Minibinder design against a cyanobacterial FeS cluster biogenesis domain-containing protein

Target sequence: MVELTPAAIQELERLQAHGISRGQAAILRIQVQPSECGDWRYDLALVAEPKPTDLLTRSQGWTIAIAAEAAEVLRGLRVDYIEDLMGGAFRFHNPNASQTCGCGMAFRVSRS

Starting binder, 65 residues: MRYIVALTEDENVYGEYEDVEFADTLEEARRIAREAHRREGYYYRIIAVDLETGRAVEVERFPPQ

Structure prediction before any mutation:
Amino acid sequence: MVELTPAAIQELERLQAHGISRGQAAILRIQVQPSECGDWRYDLALVAEPKPTDLLTRSQGWTIAIAAEAAEVLRGLRVDYIEDLMGGAFRFHNPNASQTCGCGMAFRVSRS
Amino acid sequence: MRYIVALTEDENVYGEYEDVEFADTLEEARRIAREAHRREGYYYRIIAVDLETGRAVEVERFPPQ
Repeated sequence: MVELTPAAIQELERLQAHGISRGQAAILRIQVQPSECGDWRYDLALVAEPKPTDLLTRSQGWTIAIAAEAAEVLRGLRVDYIEDLMGGAFRFHNPNASQTCGCGMAFRVSRS
Repeated sequence: MRYIVALTEDENVYGEYEDVEFADTLEEARRIAREAHRREGYYYRIIAVDLETGRAVEVERFPPQ
């Protein structure tokens, strides 16, 4: 459904241990929002509980909750994490995306 | 409406899903779900999604509550 690379998992573990979500959240929730530069943008959050209609999957001990409205456009998504001199960023490899904005956070899908 | 058929081997439907299928009608979604149960023994949820509003609601599950 959705996969996390080892680098993404390492960053999530760091955020859980040291971030604002410490002591509250063990679930990575992924959804999409409308975007001006594409059809959608990715939205990642660490949450304590999934929504009742979320689709759950696991990747190496992490529970991933996919918003139902995003399930089709995110099917097969691989989430990576890349660190550079300016800091780190999550990267998205989405087989459903026909175009990705230059920032990497927004994408278009082909019409079926 | 778009319909999601979430399939799992776990009786707890809040567990991991083995596969997810999509359908344009509830009738088709039910056919997919019940065939997966009959042939493979999967448990399932059917979730209706209004892609224009983003609203989602579960319309069926097996085993039922």

The site on the target combined a strand carrying Leu55 to Arg58, the loop from Pro52 to Asp54 that leads into it, and a helix running from Ala68 to Val73. Met1, Arg75 and a patch around Gln33, Pro34 and Trp40 also lay in the site. In the starting design, binder Tyr17 paired backbone to backbone with target Leu56. Binder Phe22 and Val49 rested against the target helix, while binder Ile47 and Ala56 met target Thr53. Salt bridges joined binder Arg2 to target Glu72 and binder Asp19 to target Arg75.

All structures and binding outcomes here were computed, and none was measured. Each step made one or more edits to the binder and was compared with the best design so far.

Step 1. Ala6Asp, Tyr17Ile and Ile47His were made together. Ala6, in the binder's first strand, had grazed target Leu55. The loop residue Tyr17 had lain against target Leu55 and Leu56, and Ile47 in the third strand against target Thr53. For this variant, the predicted affinity declined sharply, and the edits were dropped. No reliable bound arrangement emerged. Placing a charge beside a leucine and replacing two hydrophobic contact residues could each have done harm, but their effects could not be separated.

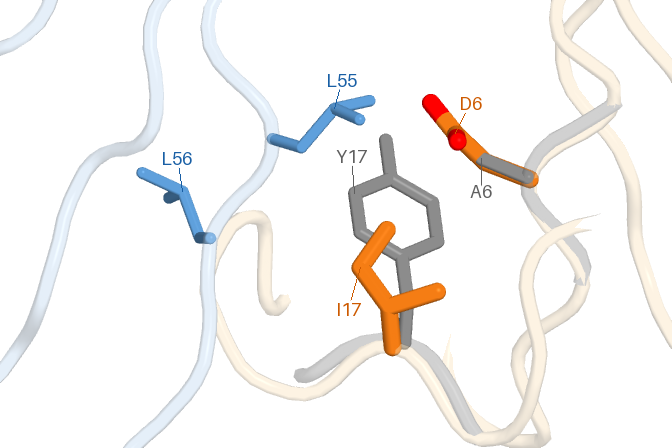
Tyr17Ile and Ala6Asp laid onto the earlier design's pose near target Leu55 and Leu56, with old side chains gray, new ones orange and target residues blue. The close-ups each come from a single predicted structure, whose polar contacts are dashed; a bond that most other predictions lack is treated as absent in the text.

Step 2. Val57Glu changed a residue in the binder's fourth strand that only brushed target Thr53. Introduced into the binder, it gave a computed affinity that was essentially conserved, and Val57 stayed. The glutamate was just as distant a neighbour, which suggested that this side chain had little part in the interface.

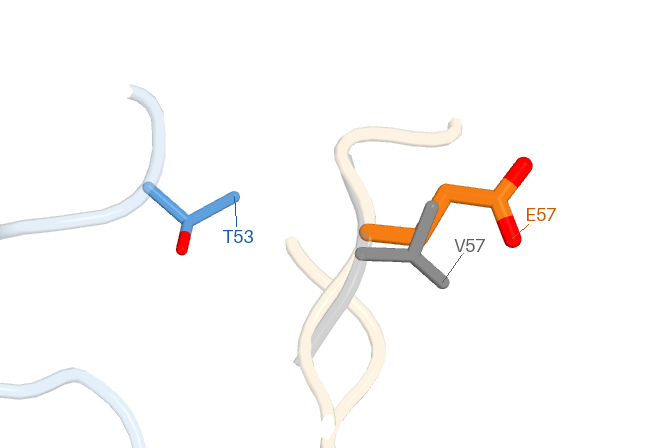
Val57Glu beside target Thr53.

Step 3. Gly54Leu added a side chain in the fourth strand, where the glycine had made only faint contact with target Glu69. With this edit, predicted binding went up, and the variant became the best design so far. The leucine settled against target Glu69, and binder Ile47 gained a contact with target Ala68. Glutamate has a nonpolar stretch below its charged tip, and the leucine probably covered surface there that glycine had left open.

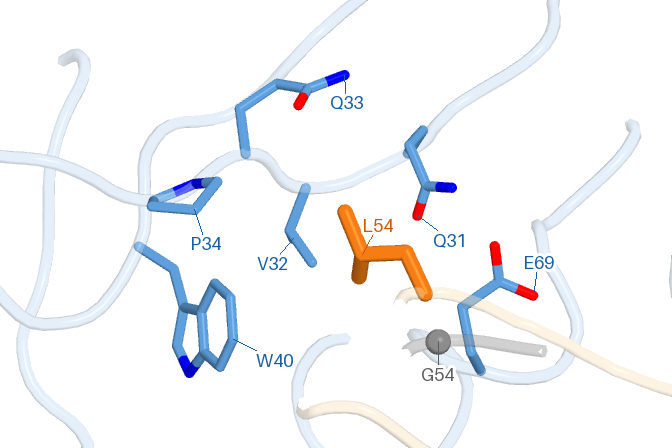
Gly54Leu with target Gln31 to Pro34, Trp40 and Glu69.

Step 4. Glu58Phe replaced a fourth-strand residue at the fringe of target Thr53. With it applied, binding to the target was predicted to be greatly reduced, and it was not kept. The complex could no longer be modelled with confidence. The glutamate's slight contact did not explain so large a loss, although its charge may have mattered to the binder's own structure.

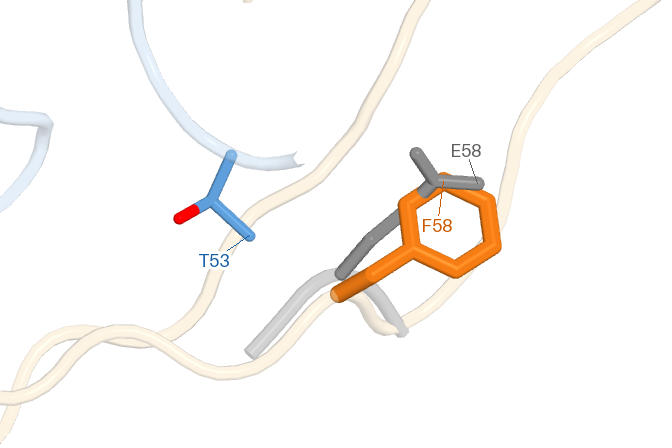
Glu58Phe laid onto the earlier design's pose beside target Thr53.

Step 5. Leu51Tyr was combined with Arg55His. Leu51, in a binder loop, had rested on target Trp40 and Glu69, while Arg55 in the fourth strand had just reached Glu69. With both edits, modelled binding came out weaker than for the best design so far, so neither was retained. Tyr51 stayed against target Glu69 and hydrogen-bonded to Glu72 but lost Trp40, and His55 had no stable partner. Binder Leu54 picked up target Pro34, and binder Ile47 let go of target Ala68. The new hydrogen bond apparently did not repay the lost packing, or the removal of a positive charge near an acidic helix.

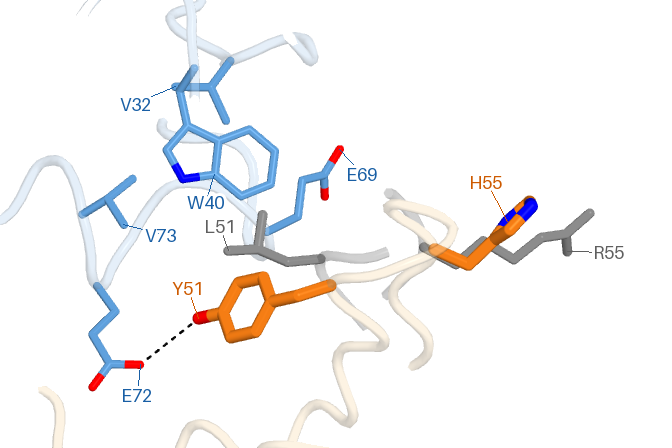
Leu51Tyr and Arg55His with target Val32, Trp40, Glu69, Glu72 and Val73.

Step 6. Val20Ile lengthened a second-strand residue that formed a backbone hydrogen bond with target Arg75. For this variant, the predicted affinity held steady, and the valine remained. Ile20 preserved the hydrogen bond and also touched target Leu55. One extra methylene group seemed to bury too little surface to matter here.

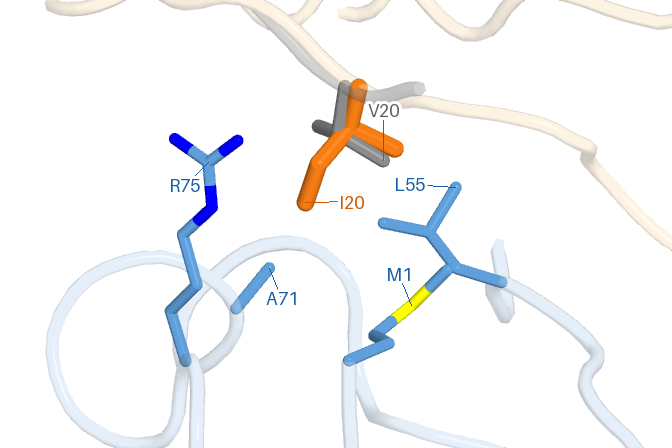
Val20Ile with target Met1, Leu55, Ala71 and Arg75.

Step 7. Ile4Val, Ala6Pro and Glu16Val came as a set. In the first strand, Ile4 had contacted target Leu55 and Ala68, and Ala6 had skimmed Leu55. The loop residue Glu16 had lain against target Thr57. Introduced together, the edits improved the computed affinity, and all were carried forward. Val4 retained only target Leu55, Pro6 now pressed against the same leucine, and Val16 met target Arg58. Binder Arg45 also gained a hydrogen bond to the backbone of target Asp54. A closer nonpolar fit along the target strand was a plausible cause, though no single edit could be credited.

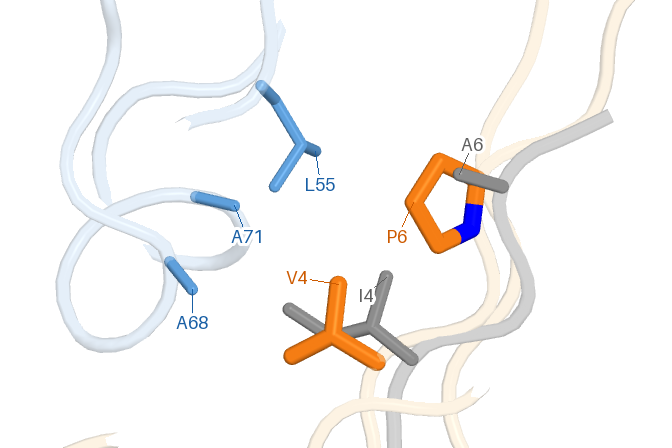
Ile4Val and Ala6Pro with target Leu55, Ala68 and Ala71.

Step 8. Pro6Ala and Leu54Gly restored two starting residues. Pro6 had been in contact with target Leu55, and binder Leu54 with target Gln33, Trp40 and Glu69. With the pair reverted, predicted binding went down, so proline and leucine stayed. Ala6 hardly reached target Leu55, and Gly54 kept only a trace of contact with target Glu69. The loss agreed with the value of leucine seen in step 3 and left the proline's own share unresolved.

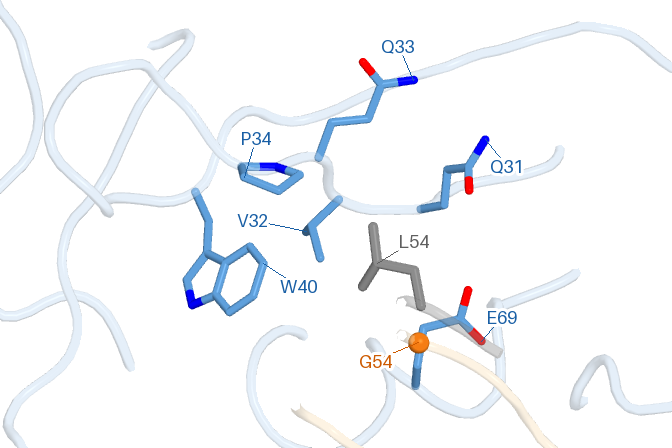
Leu54Gly with target Gln31 to Pro34, Trp40 and Glu69.

Step 9. Ala56Ser added a hydroxyl to a fourth-strand residue that sat against target Thr53. With it applied, binding was predicted to be maintained, and the alanine was left in place. The serine hydrogen-bonded to target Thr53 and Glu69. Such groups must give up bonds to water in order to pair, which may be why there was no net gain.

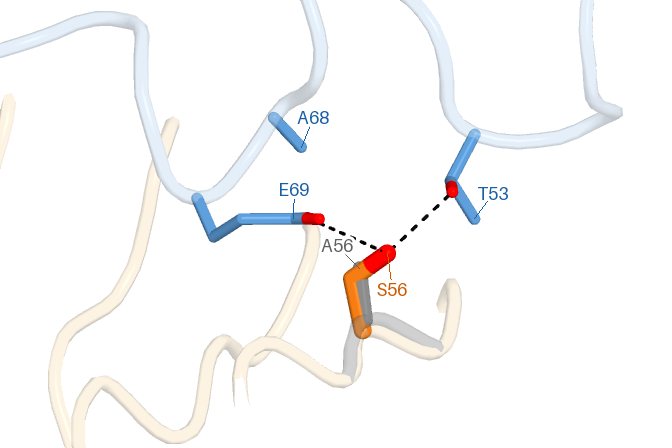
Ala56Ser with target Thr53, Ala68 and Glu69.

Step 10. Arg55Gln and Ala56Leu altered neighbours in the fourth strand, the first on the margin of target Glu69 and the second against target Thr53. With these edits, modelled binding came out far weaker than for the best design so far, and both were discarded. The prediction gave no trustworthy placement on the target. A branched leucine may have crowded the space that alanine and serine had fitted, or the arginine's charge may have mattered more than its light contact implied.

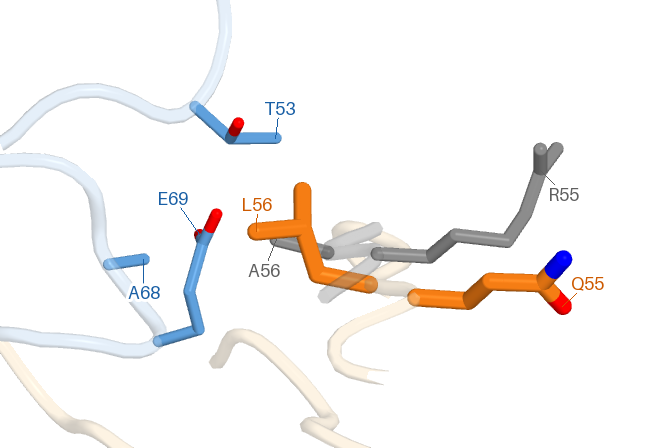
Ala56Leu and Arg55Gln with target Thr53, Ala68 and Glu69.

Step 11. Tyr17Gln was paired with Leu51Tyr. Tyr17 had supplied the backbone pairing with target Leu56, and Leu51 had leaned on target Glu69. For this variant, the predicted affinity declined, and it was set aside. Gln17 kept the pairing and touched target Leu55, while Tyr51 stayed on target Glu69 and again hydrogen-bonded to Glu72. Binder Leu54 gained target Pro34, but binder Ala56 lost target Thr53. These shifts echoed step 5 and hinted that the larger ring at 51 displaced its neighbours, although Gln17 could also have contributed.

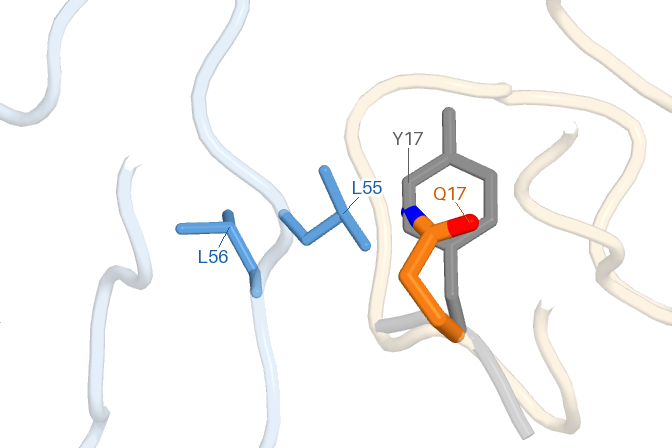
Tyr17Gln with target Leu55 and Leu56.

Step 12. Phe22Met, Arg45His and Arg55Gln were tried at once. Phe22, in the second strand, had covered target Ala71, Glu72 and Arg75. Arg45, in the third, had hydrogen-bonded to the backbone of target Pro52 and Asp54, and Arg55 had been loosely adjacent to target Glu69. Introduced into the binder, the edits severely compromised the computed affinity and were not adopted. Met22 held target Ala71 and Glu72 but not Arg75. Neither His45 nor Gln55 found a lasting contact, and binder Ala56 came off target Thr53. Histidine was probably too short to replace arginine at the target loop, but that was only one of several losses.

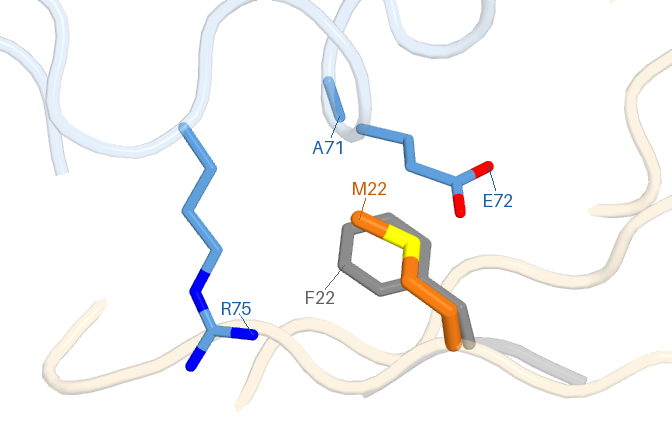
Phe22Met with target Ala71, Glu72 and Arg75.

Step 13. Val16Phe and Ala56Lys enlarged two residues, the first touching target Arg58 and the second target Thr53. With both present, predicted binding stayed put, and the best design so far was unchanged. Phe16 spread over target Leu56, Thr57, Arg58 and Thr63. Lys56 lay along target Thr53 and Glu69 and formed a salt bridge with the glutamate, but also approached the positive charge of target Arg29. That repulsion may have offset the gains. The result also suggested that position 56 could accept a long side chain if it was flexible.

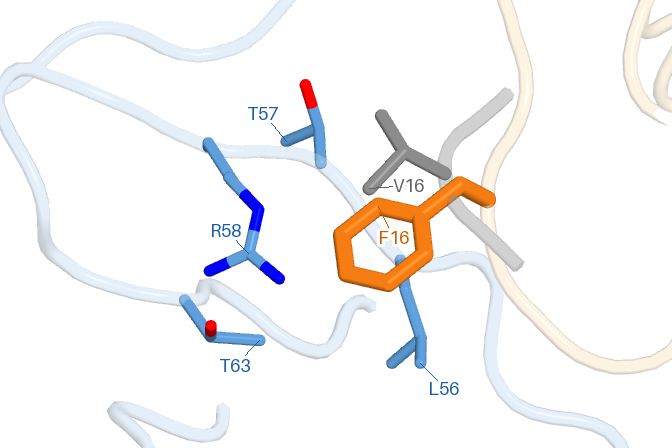
Val16Phe with target Leu56, Thr57, Arg58 and Thr63.

Step 14. Val20Tyr put a ring where the valine had touched target Leu55 and made its backbone hydrogen bond to target Arg75. With it applied, binding was expected to be about the same, and the edit was not taken up. Tyr20 kept both interactions and added target Ala71. Elsewhere, binder Val4 lost target Leu55, binder Arg45 lost its bond to target Asp54, and binder Leu51 moved from target Glu69 to Val73. The ring seemed to redistribute contacts without improving the overall fit.

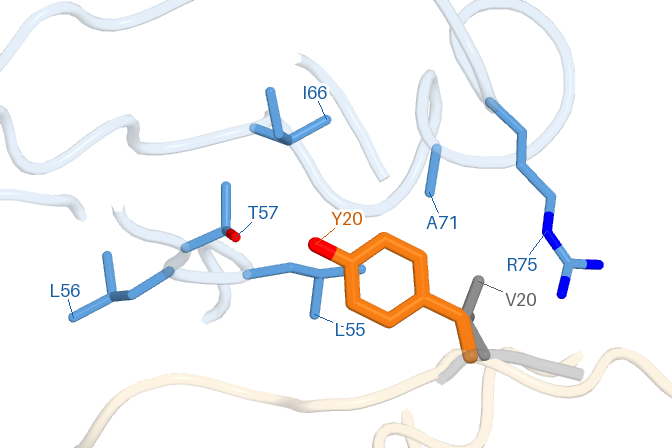
Val20Tyr with target Leu55 to Thr57, Ile66, Ala71 and Arg75.

Step 15. Tyr14Asp was combined with Val20Ile. The loop residue Tyr14 had only grazed target Leu56, while Val20 had contacted target Leu55 and Arg75. With these edits, modelled binding came out stronger than for the best design so far, and both were carried forward. Asp14 remained peripheral, and Ile20 kept the backbone bond to target Arg75 while trading Leu55 for Met1. Binder Val16 gained target Leu56, and binder Leu51 shifted from target Glu69 to Val73. Binder Val4 lost target Leu55, and binder Leu54 lost target Trp40. Val20Ile alone had been neutral on an earlier design, which pointed tentatively to Asp14 or to the combination. The contacts offered no clear explanation.

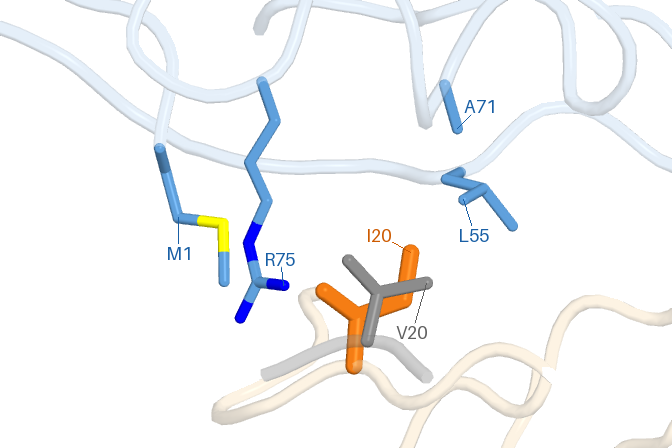
Val20Ile with target Met1, Leu55, Ala71 and Arg75.

Step 16. Gly15Leu changed a loop glycine that had minimal contact with target Leu56. For this variant, the predicted affinity declined, and the glycine was kept. Leu15 did reach target Leu56, as did binder Asp14, and both Asp14 and Val16 formed backbone hydrogen bonds with it. However, binder Val16 lost its packing against target Leu56, Thr57 and Arg58. Glycine allows backbone angles that leucine disfavors, so the loop had probably rearranged into a less suitable shape.

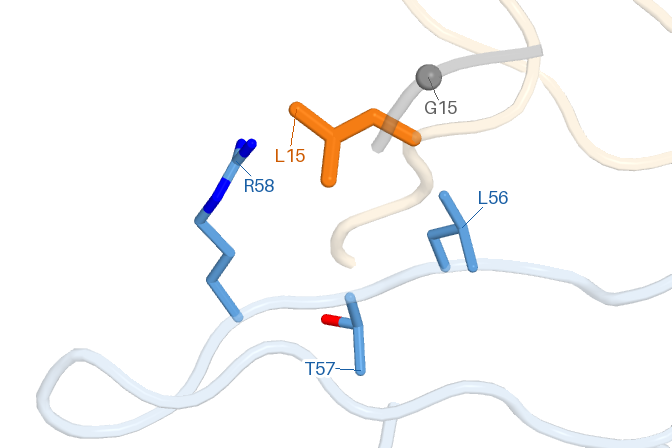
Gly15Leu with target Leu56, Thr57 and Arg58.

Step 17. Leu54Asp replaced the leucine resting on target Glu69. Introduced into the binder, it lowered the computed affinity and was rejected. The aspartate brought its negative charge close to that glutamate. Binder Leu51 regained target Glu69, and binder Tyr17 lost a contact with target Met1. Repulsion and the loss of nonpolar cover were the likely causes, consistent with leucine also outperforming glycine here.

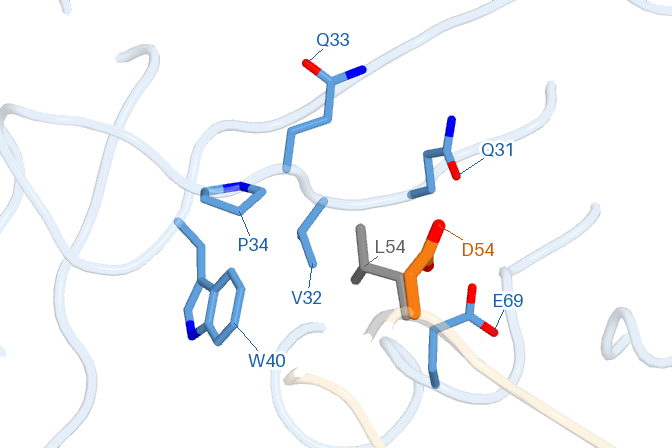
Leu54Asp with target Gln31 to Pro34, Trp40 and Glu69.

Step 18. Arg45Val was made with Glu58Tyr. Arg45 had hydrogen-bonded to the backbone of target Pro52, and Glu58 had been at the edge of target Thr53. With these edits, predicted binding fell steeply, and neither was kept. Val45 had no consistent contact with the target, Tyr58 remained as marginal as the glutamate, and binder Ile20 gained target Leu55. Either edit could have been responsible, since valine has no side-chain hydrogen bond donor and an aromatic residue at 58 had been costly by itself in step 4.

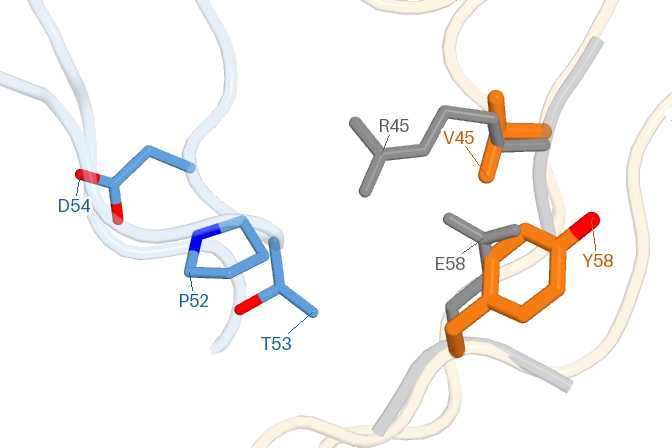
Arg45Val and Glu58Tyr with target Pro52, Thr53 and Asp54.

Step 19. Arg2Pro, Ile20Gly and Ala56Val were introduced together. Arg2, in the first strand, had formed the salt bridge with target Glu72. Ile20 had touched target Met1 and bonded through its backbone to target Arg75, and Ala56 had sat against target Thr53. With all three applied, binding was predicted to be greatly reduced, and they were dropped. No dependable model of the complex resulted. The salt bridge was no longer possible, proline and glycine tend to destabilize strands, and valine may have crowded target Thr53, so the cause could not be narrowed down.

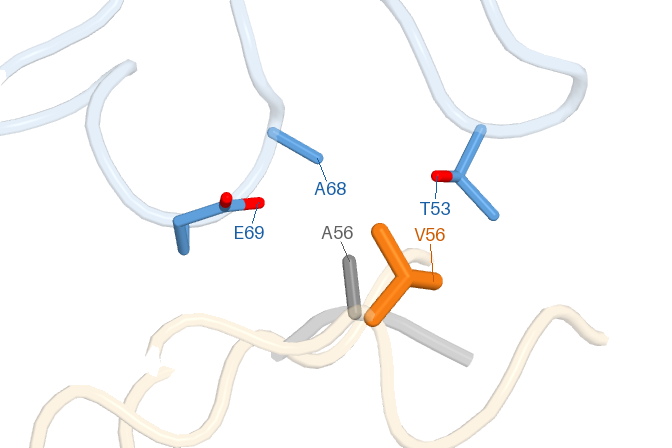
Ala56Val laid onto the earlier design's pose with target Thr53, Ala68 and Glu69.

The best design overall came from step 15 and carried Ile4Val, Ala6Pro, Tyr14Asp, Glu16Val, Val20Ile and Gly54Leu. Its predicted binding was far better than that of the starting design, and its interface was modelled with confidence.

Final binder: MRYVVPLTEDENVDGVYEDIEFADTLEEARRIAREAHRREGYYYRIIAVDLETLRAVEVERFPPQ

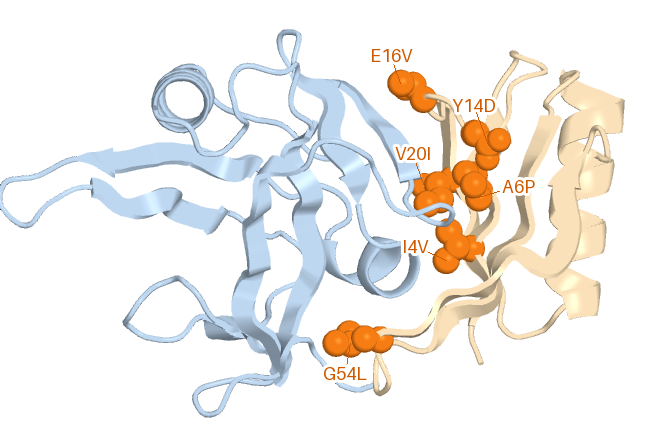
The whole final complex, with the target pale blue, the binder pale orange and the side chains that differ from the start as orange spheres.

For this target, the predictions favored nonpolar cover across the strand and helix, held in place by a few polar links. Binder Pro6, Val16 and Tyr17 covered target Leu55 to Arg58, with the backbone of Tyr17 paired to target Leu56 and glycine preferred at binder position 15. Binder Phe22, Ile47, Val49 and Leu51 supplied hydrophobic contact along the target helix, and Leu51 also reached target Trp40. The clearest single gain came from leucine at binder position 54, against target Glu69. The polar links were binder Arg2 to target Glu72, binder Arg45 to the backbone of target Pro52, and the backbone of binder position 20 to target Arg75. Position 20 accepted valine, isoleucine or tyrosine, and position 56 accepted alanine, serine or, alongside Phe16, lysine.

The predictions disfavored aspartate or glycine at binder position 54, leucine at 15 and an aromatic residue at 58. Every variant that replaced binder Arg45 or Arg55, or placed tyrosine at 51 or a branched side chain at 56, also fared worse, though always in company with other edits. Extra hydrogen bonds or contacts did not reliably improve predicted binding, particularly when existing packing was lost in exchange.